# Tuning a nanobody against a lipocalin-like protein

The target is a lipocalin-like domain-containing protein from Lacihabitans, possibly one domain of a longer chain. Its site combines strands and loops bearing both hydrophobic and polar side chains.

Target sequence: MRLIGSYIFLLFQIASCNSNSDDMVYSKRDTILGKWQLFETCISPGNACVLRKVKDGVIIEFKANGEYLVSNSNKGDGAFECGGKYEVFEIQTNPSQQAIEFRPSCNKALWTHRLVFNENNTININPLCIEECRYTFKPVD

Starting nanobody (VHH): EVQLVESGGGLVQTGDSLRLSCAASGSISSLRTMAWFRQAPGKQRELVARVDQDDSIKYADFAKVRFTISRDTAKQTVYLQMSSLRPEDTAVYYCAVNYDLDTYWGQGTQVTVSS

The predicted pose of the binder on its target:
Amino acid sequence: MRLIGSYIFLLFQIASCNSNSDDMVYSKRDTILGKWQLFETCISPGNACVLRKVKDGVIIEFKANGEYLVSNSNKGDGAFECGGKYEVFEIQTNPSQQAIEFRPSCNKALWTHRLVFNENNTININPLCIEECRYTFKPVD
Amino acid sequence: EVQLVESGGGLVQTGDSLRLSCAASGSISSLRTMAWFRQAPGKQRELVARVDQDDSIKYADFAKVRFTISRDTAKQTVYLQMSSLRPEDTAVYYCAVNYDLDTYWGQGTQVTVSS
């Protein structure tokens, strides 16, 4: 019954005050739980990645019971073609790294992605591209 | 730990074919993405082709007609079949793999295509 450990008690209210150059104020979250929307990618064939904004990006909802749901997905979106089961884990490297495994329910694929919590309250969920690739998600309601 | 050994490079003429091989040593159960990159003198290293954990394949635009990536999971080996080679394909070709969350690179094999 209590698999959901109340890891997220509140979405912080977004301040209504606007800054001059950047109004991207995101609710702080201490865990991956909840909804996240892809809004930016930086993908390169080498060292220099190409930054792109994503309109109406995929939305992923991570539930405490180990399920994830997706919306705004496209066919061929890998781990995000459909929802399924997920697991966050830490790899004991030096320094340690966080990862997330996805098991979509629509097929038998297993996807491993790097997971990074950014200081601006966004997260990266990056596939194991050997070339640089970053997929940045913002929290959403 | 993973070690990678590339082979199959050499000097060839325009229009020739070559097959590159890269054998990985180590546990295959954690080997996820395998890829070929190339670096010509004075240029940045660039992706040639990648085979992902689910066997999906990505090619660089210059490669998608003339090159074929494949892998033999039982042998922990990735291949690059190159056909219709051109002088601009002259480069050191590197294989790379993800093992666990780390990336490992081979030492490279030279391919030289003379006109």
């Amino acid at each position: 019954m209590r698999l959901i450990g109340s890891y997220i008690f509140l979405l912080f209210q977004i301040a209504s005050c606007n800054s001059n150059s950047d109004d991207m104020v995101y609710s702080k979250r201490d865990t991956i739980l909840g909804k996240w929307q892809l809004f930016e990618t930086c993908i390169s064939p080498g060292n220099a990645c190409v930054l792109r904004k994503v309109k109406d990006g995929v939305i992923i909802e991570f539930k405490a019971n180990g399920e994830y749901l997706v919306s705004n997905s496209n066919k061929g979106d890998g781990a995000f073609e459909c929802g399924g089961k997920y697991e966050v884990f830490e790899i004991q490297t030096n320094p340690s790294q966080q990862a997330i495994e996805f098991r979509p329910s629509c097929n038998k694929a297993l996807w491993t992605h790097r997971l990074v919590f950014n200081e601006n309250n966004t997260i990266n969920i990056n596939p194991l591209c050997i070339e640089e690739c970053r997929y940045t998600f913002k929290p959403v309601d | 730990e993973v070690q990678l050994v590339e082979s199959g490079g050499g000097l060839v003429q325009t229009g020739d074919s070559l097959r590159l091989s890269c054998a990985a040593s180590g546990s295959i159960s954690s080997l996820r993405t395998m890829a070929w990159f190339r670096q010509a003198p004075g240029k940045q290293r660039e992706l040639v082709a990648r085979v992902d954990q689910d066997d999906s394949i990505k090619y660089a635009d210059f490669a998608k007609v003339r090159f074929t990536i494949s892998r033999d999971t039982a042998k922990q080996t990735v291949y690059l079949q190159m056909s219709s080679l051109r002088p601009e394909d002259t480069a050191v070709y590197y294989c790379a793999v993800n093992y666990d969350l780390d990336t490992y690179w081979g030492q490279g094999t030279q391919v030289t295509v003379s006109s």

Numbering runs sequentially along each chain, without an antibody scheme. All structures here are modelled, so read every effect on binding as a prediction. Each mutant is compared with the parent sequence, the best design up to that point.

## Mutant 1

Q: Binder D52, in CDR2, has no assignable contacts because the starting nanobody cannot be placed reliably. What does D52→Y do?

A: Predicted binding is improved, and Y52 joins the parent sequence. It lies against target W111 and C129, a nonpolar patch that probably suits an aromatic ring better than a carboxylate.

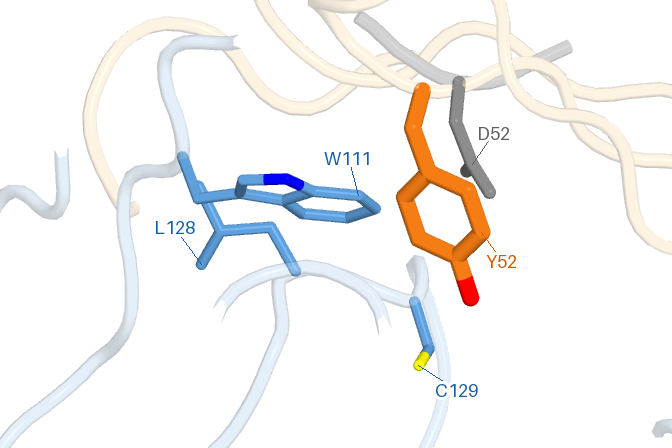
D52→Y with target W111, L128 and C129, showing the old side chain in gray, the new in orange and target residues in blue. These views use one predicted model apiece and draw its polar contacts as dashes; only those that persist from model to model count as bonds in the text.

## Mutant 2

Q: Binder L101, in CDR3, touches target I91, A99, R114 and L128, and its backbone hydrogen-bonds to R114. How does L101→F fare?

A: The modelled interaction gets much weaker, leaving no dependable binding geometry. Phenylalanine is also hydrophobic, but its rigid ring may not fit.

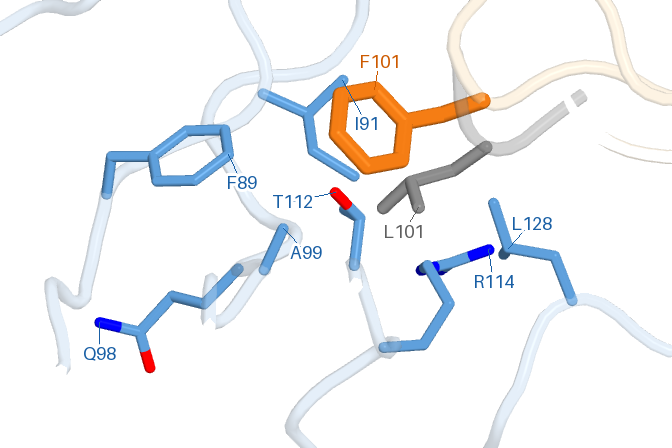
L101→F among target I91, A99, R114 and L128.

## Mutant 3

Q: CDR3 residue N98 contacts target L128 and I130 and hydrogen-bonds to the I130 backbone. What follows from N98→L?

A: Predicted binding is reduced, and the nanobody's placement becomes uncertain. Leucine is similar in size, so the missing hydrogen-bonding amide is the likely cause.

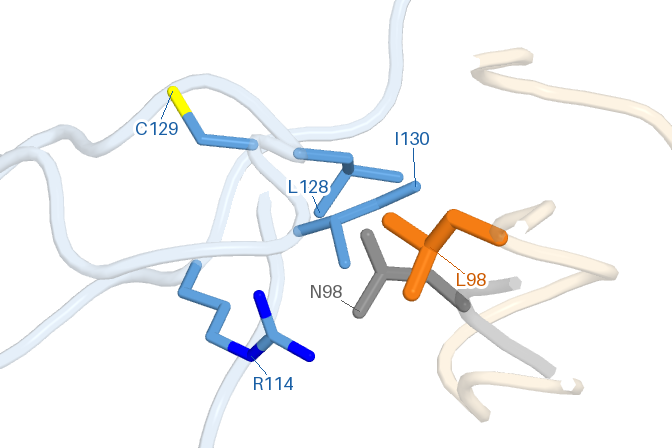
N98→L beside target L128, C129 and I130.

## Mutant 4

Q: In CDR1, T33 hydrogen-bonds to the backbone of target L128 and rests against L128 and I130. What about T33→I?

A: This replacement is expected to reduce affinity sharply. No convincing complex forms, perhaps because isoleucine adds bulk while removing the bonding hydroxyl.

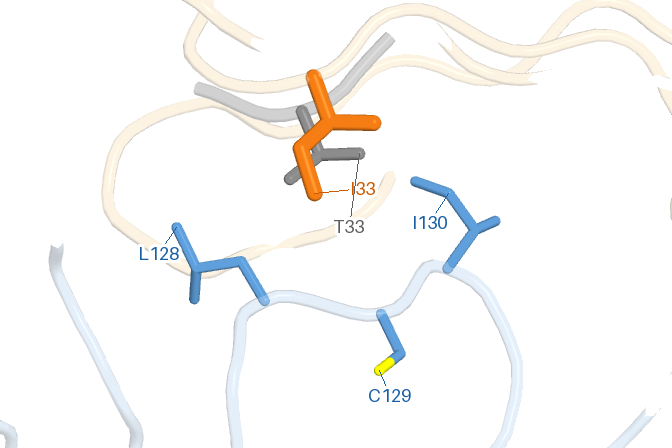
T33→I with target L128, C129 and I130.

## Mutant 5

Q: CDR2 residue D54 lies against target A109 and W111. What is the effect of D54→Y?

A: Predicted binding is greatly reduced, with no reliable contacts to inspect. There may be too little room for a ring.

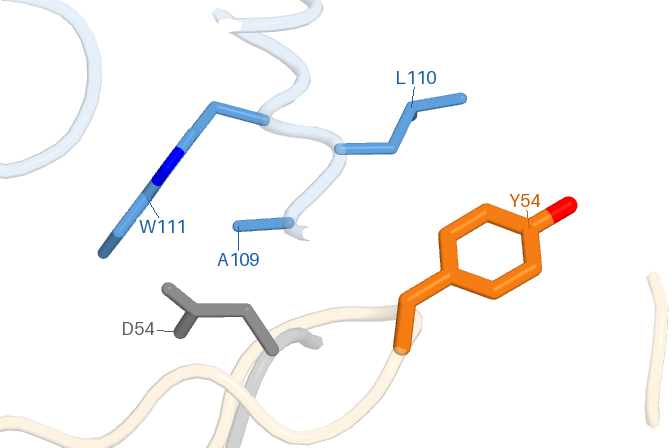
D54→Y near target A109, L110 and W111.

## Mutant 6

Q: Binder L101 sits among target I91, A99, R114 and L128. How does L101→T compare?

A: The modelled interaction gets far weaker and loses its defined arrangement. Shorter and more polar, threonine probably cannot fill leucine's space.

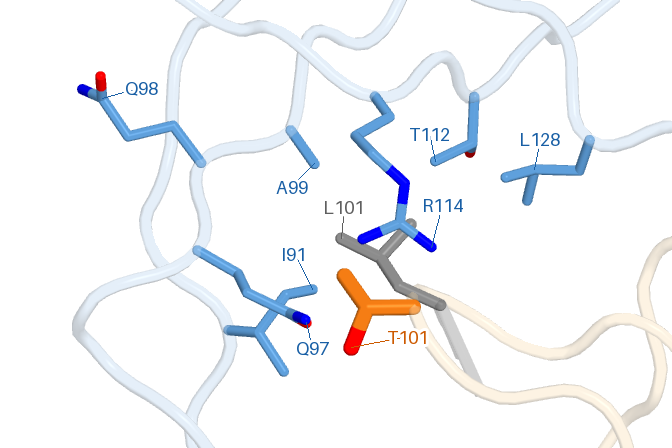
L101→T laid onto the parent's pose, with target I91, A99, R114 and L128.

## Mutant 7

Q: R50, in CDR2, touches target C129 and hydrogen-bonds to its backbone. What does R50→K change?

A: Predicted binding is strongly reduced, and the complex is uncertain. Lysine keeps the charge, suggesting that arginine's reach or flat guanidinium group matters.

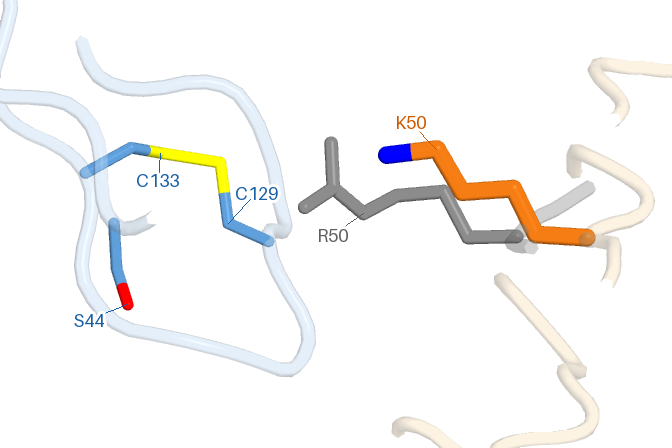
R50→K with target S44, C129 and C133.

## Mutant 8

Q: Binder N98 meets target L128 and I130, bonding to the latter's backbone. What happens with N98→Y?

A: A large loss of affinity is expected, with no settled placement. Tyrosine can hydrogen-bond, but its hydroxyl probably sits too far out to replace the amide.

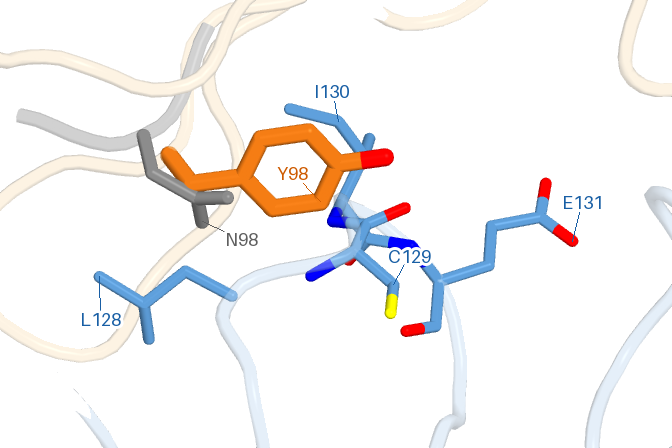
N98→Y overlaid on the parent's pose, beside target L128, I130 and E131.

## Mutant 9

Q: The target neighbours of binder L101 are I91, A99, L128 and positively charged R114. How does L101→D fare?

A: Predicted binding is greatly reduced, and no trustworthy pose emerges. Burying a carboxylate among nonpolar groups may cost more than any attraction to target R114 repays.

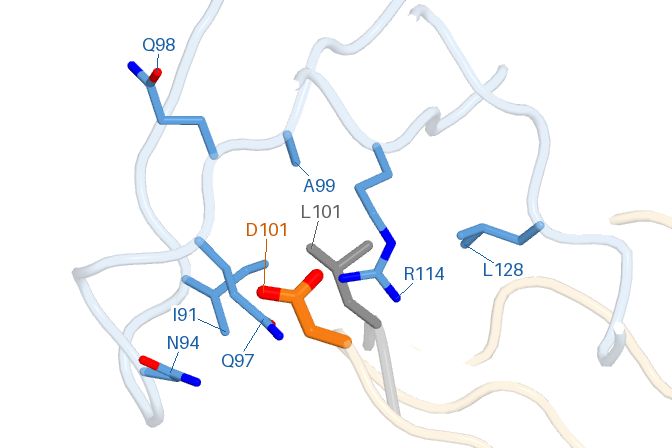
L101→D laid onto the parent's pose, among target I91, A99, R114 and L128.

## Mutant 10

Q: A96, in CDR3, touches target I130. What does A96→L do?

A: The modelled interaction gets much weaker, and the binding geometry is unresolved. Leucine probably crowds a space that accommodates a methyl group.

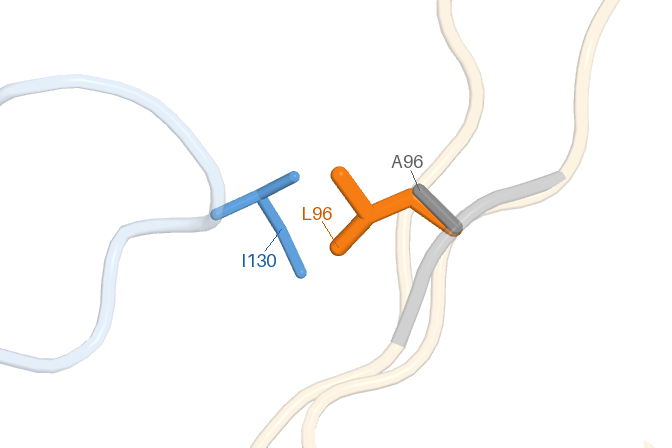
A96→L superimposed on the parent's pose, next to target I130.

## Mutant 11

Q: CDR3 residue T103 hydrogen-bonds to the backbone of target I130. What results from T103→S?

A: It is expected to enhance affinity and is carried forward. S103 keeps the bond and now nestles against target I130, although binder F37 loses contact with target G46. Dropping a methyl group may allow a closer fit.

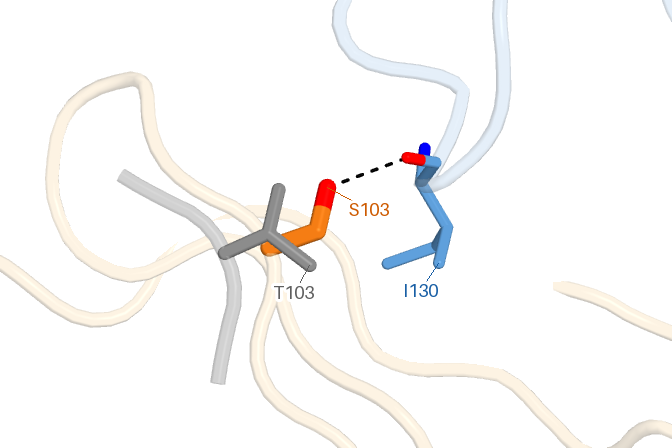
T103→S beside target I130.

## Mutant 12

Q: Binder D54 now rests against target A109 and L110. How does D54→G compare?

A: Predicted binding is improved, so G54 enters the parent sequence. Its backbone hydrogen-bonds to that of target L110, while binder S103 loses its bond to target I130. Glycine's small size and flexibility may let the backbones meet, consistent with tyrosine's poor showing here.

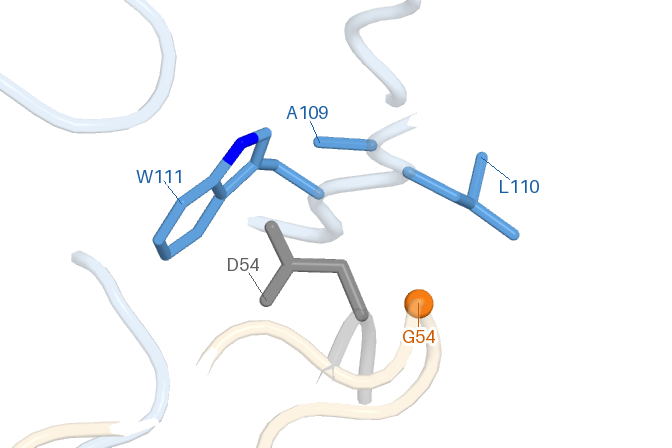
D54→G with target A109, L110 and W111.

## Mutant 13

Q: Binder S103 still touches target I130. What is the effect of S103→A?

A: Predicted binding is essentially unchanged, and the parent sequence keeps serine. Alanine makes the same contact, suggesting that the hydroxyl adds little in this background.

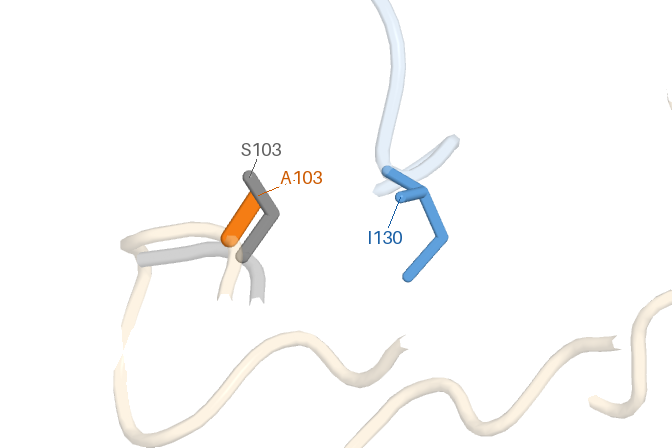
S103→A next to target I130.

## Mutant 14

Q: D102, in CDR3, only grazes target Q97 and R114. What follows from D102→Y?

A: The modelled interaction gets far weaker. Y102 meets target T93, and binder Q53 gains a hydrogen bond to the target T112 backbone. However, binder T33 loses its packing against target L128, as do binder A35 and S103 against target I130. The ring may shift the nanobody away from that loop.

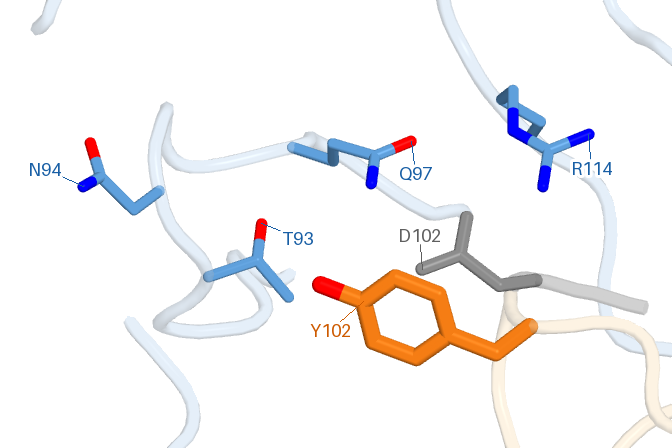
D102→Y with target T93, N94, Q97 and R114.

## Mutant 15

Q: Binder L101 now touches target Q97 alongside I91, A99, R114 and L128. What does L101→D do in this background?

A: Again, predicted binding is greatly reduced, without a credible pose. The need for a fitting hydrophobic side chain seems to persist.

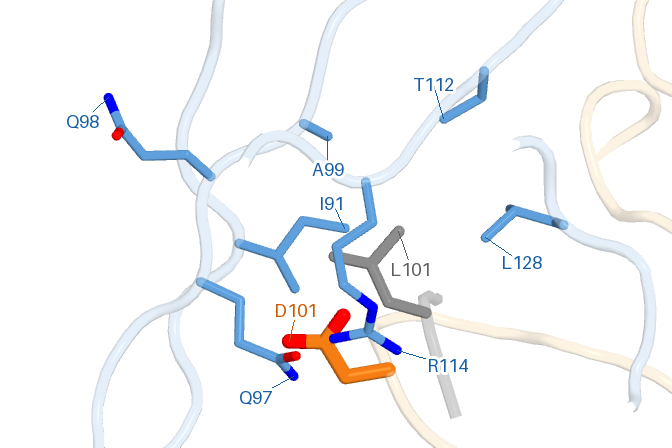
L101→D overlaid on the parent's pose, with target I91, Q97, A99, R114 and L128.

## Mutant 16

Q: Binder N98 retains its contacts with target L128 and I130, including the hydrogen bond. How does N98→L fare now?

A: This time the expected loss of affinity is large. Placement is again uncertain, supporting the inference that a compact amide is needed.

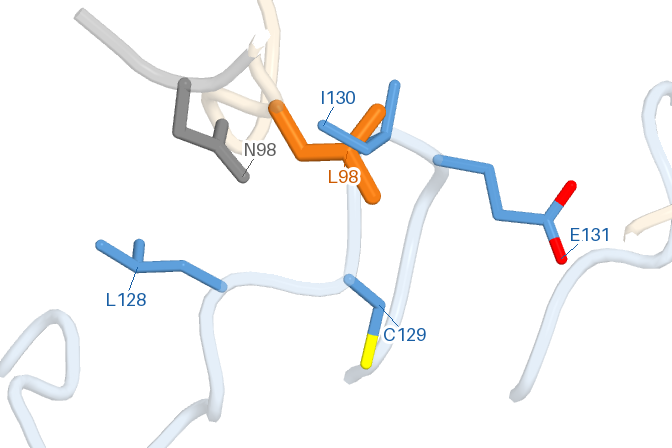
N98→L laid onto the parent's pose, near target L128, C129, I130 and E131.

## Mutant 17

Q: CDR1 residue A35 sits against target I130. What happens with A35→I?

A: The modelled interaction gets much weaker, with no well-defined complex. As at binder position 96, extra bulk probably takes space that target I130 needs.

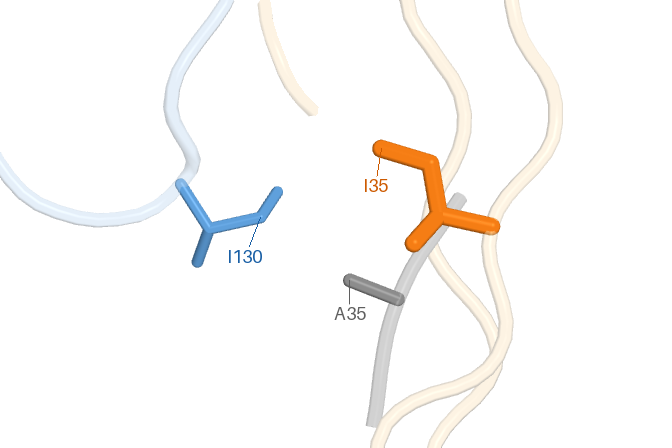
A35→I beside target I130.

## Mutant 18

Q: R32, in CDR1, lies against target T112 and L128 and hydrogen-bonds to T112. What does R32→N do?

A: Predicted binding is sharply reduced. N32 makes no consistent target contact, probably being too short. Binder R50 regains its bond to the target C129 backbone, but binder A35, G54 and D100 lose their respective interactions with target I130, L110 and I91.

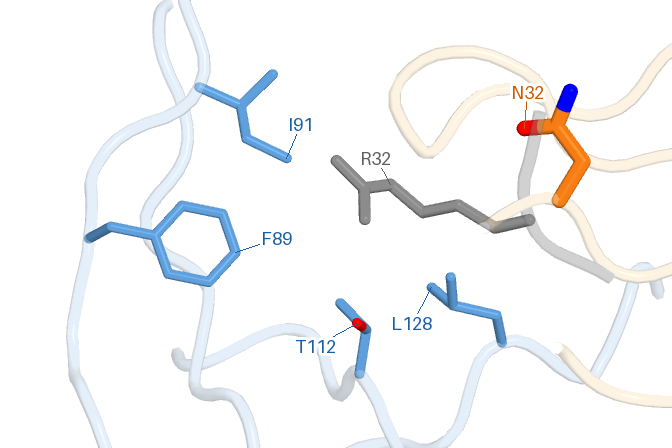
R32→N with target F89, I91, T112 and L128.

## What this target wants from a binder

The best design carries D52→Y/D54→G/T103→S. Its predicted binding is greatly improved over the start, and its interface is modelled with confidence.

Final sequence: EVQLVESGGGLVQTGDSLRLSCAASGSISSLRTMAWFRQAPGKQRELVARVYQGDSIKYADFAKVRFTISRDTAKQTVYLQMSSLRPEDTAVYYCAVNYDLDSYWGQGTQVTVSS

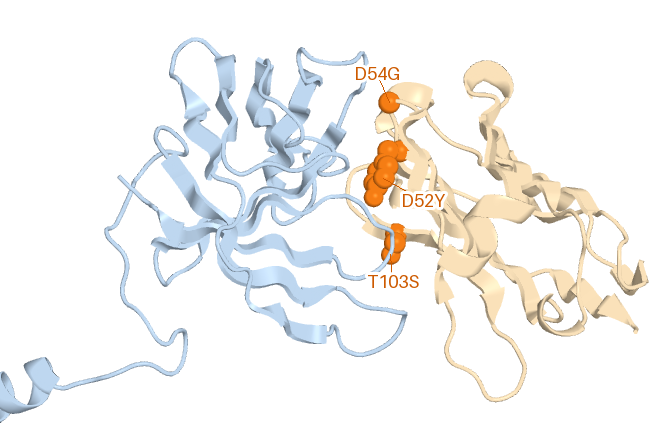
The final complex, with the target pale blue, the binder pale orange and side chains differing from the start as orange spheres.

The predictions favor a close fit around target L128 and I130. Small side chains suit binder positions 35, 96 and 103, which surround target I130 together with framework F37 and W105. Binder T33 and N98 pair packing with hydrogen bonds to that loop's backbone, so compact polar residues appear preferable even beside hydrophobic partners.

Elsewhere on the binder, the models favor leucine at 101 among target I91, A99, R114 and L128, tyrosine at 52 against target W111, glycine at 54 beside the target L110 backbone, and long arginines at 32 and 50. They argue against bulk at binder positions 35, 54 and 96, against tyrosine at 102, against trading away the polar groups at 33 and 98, and against an aromatic, short polar or acidic residue at 101.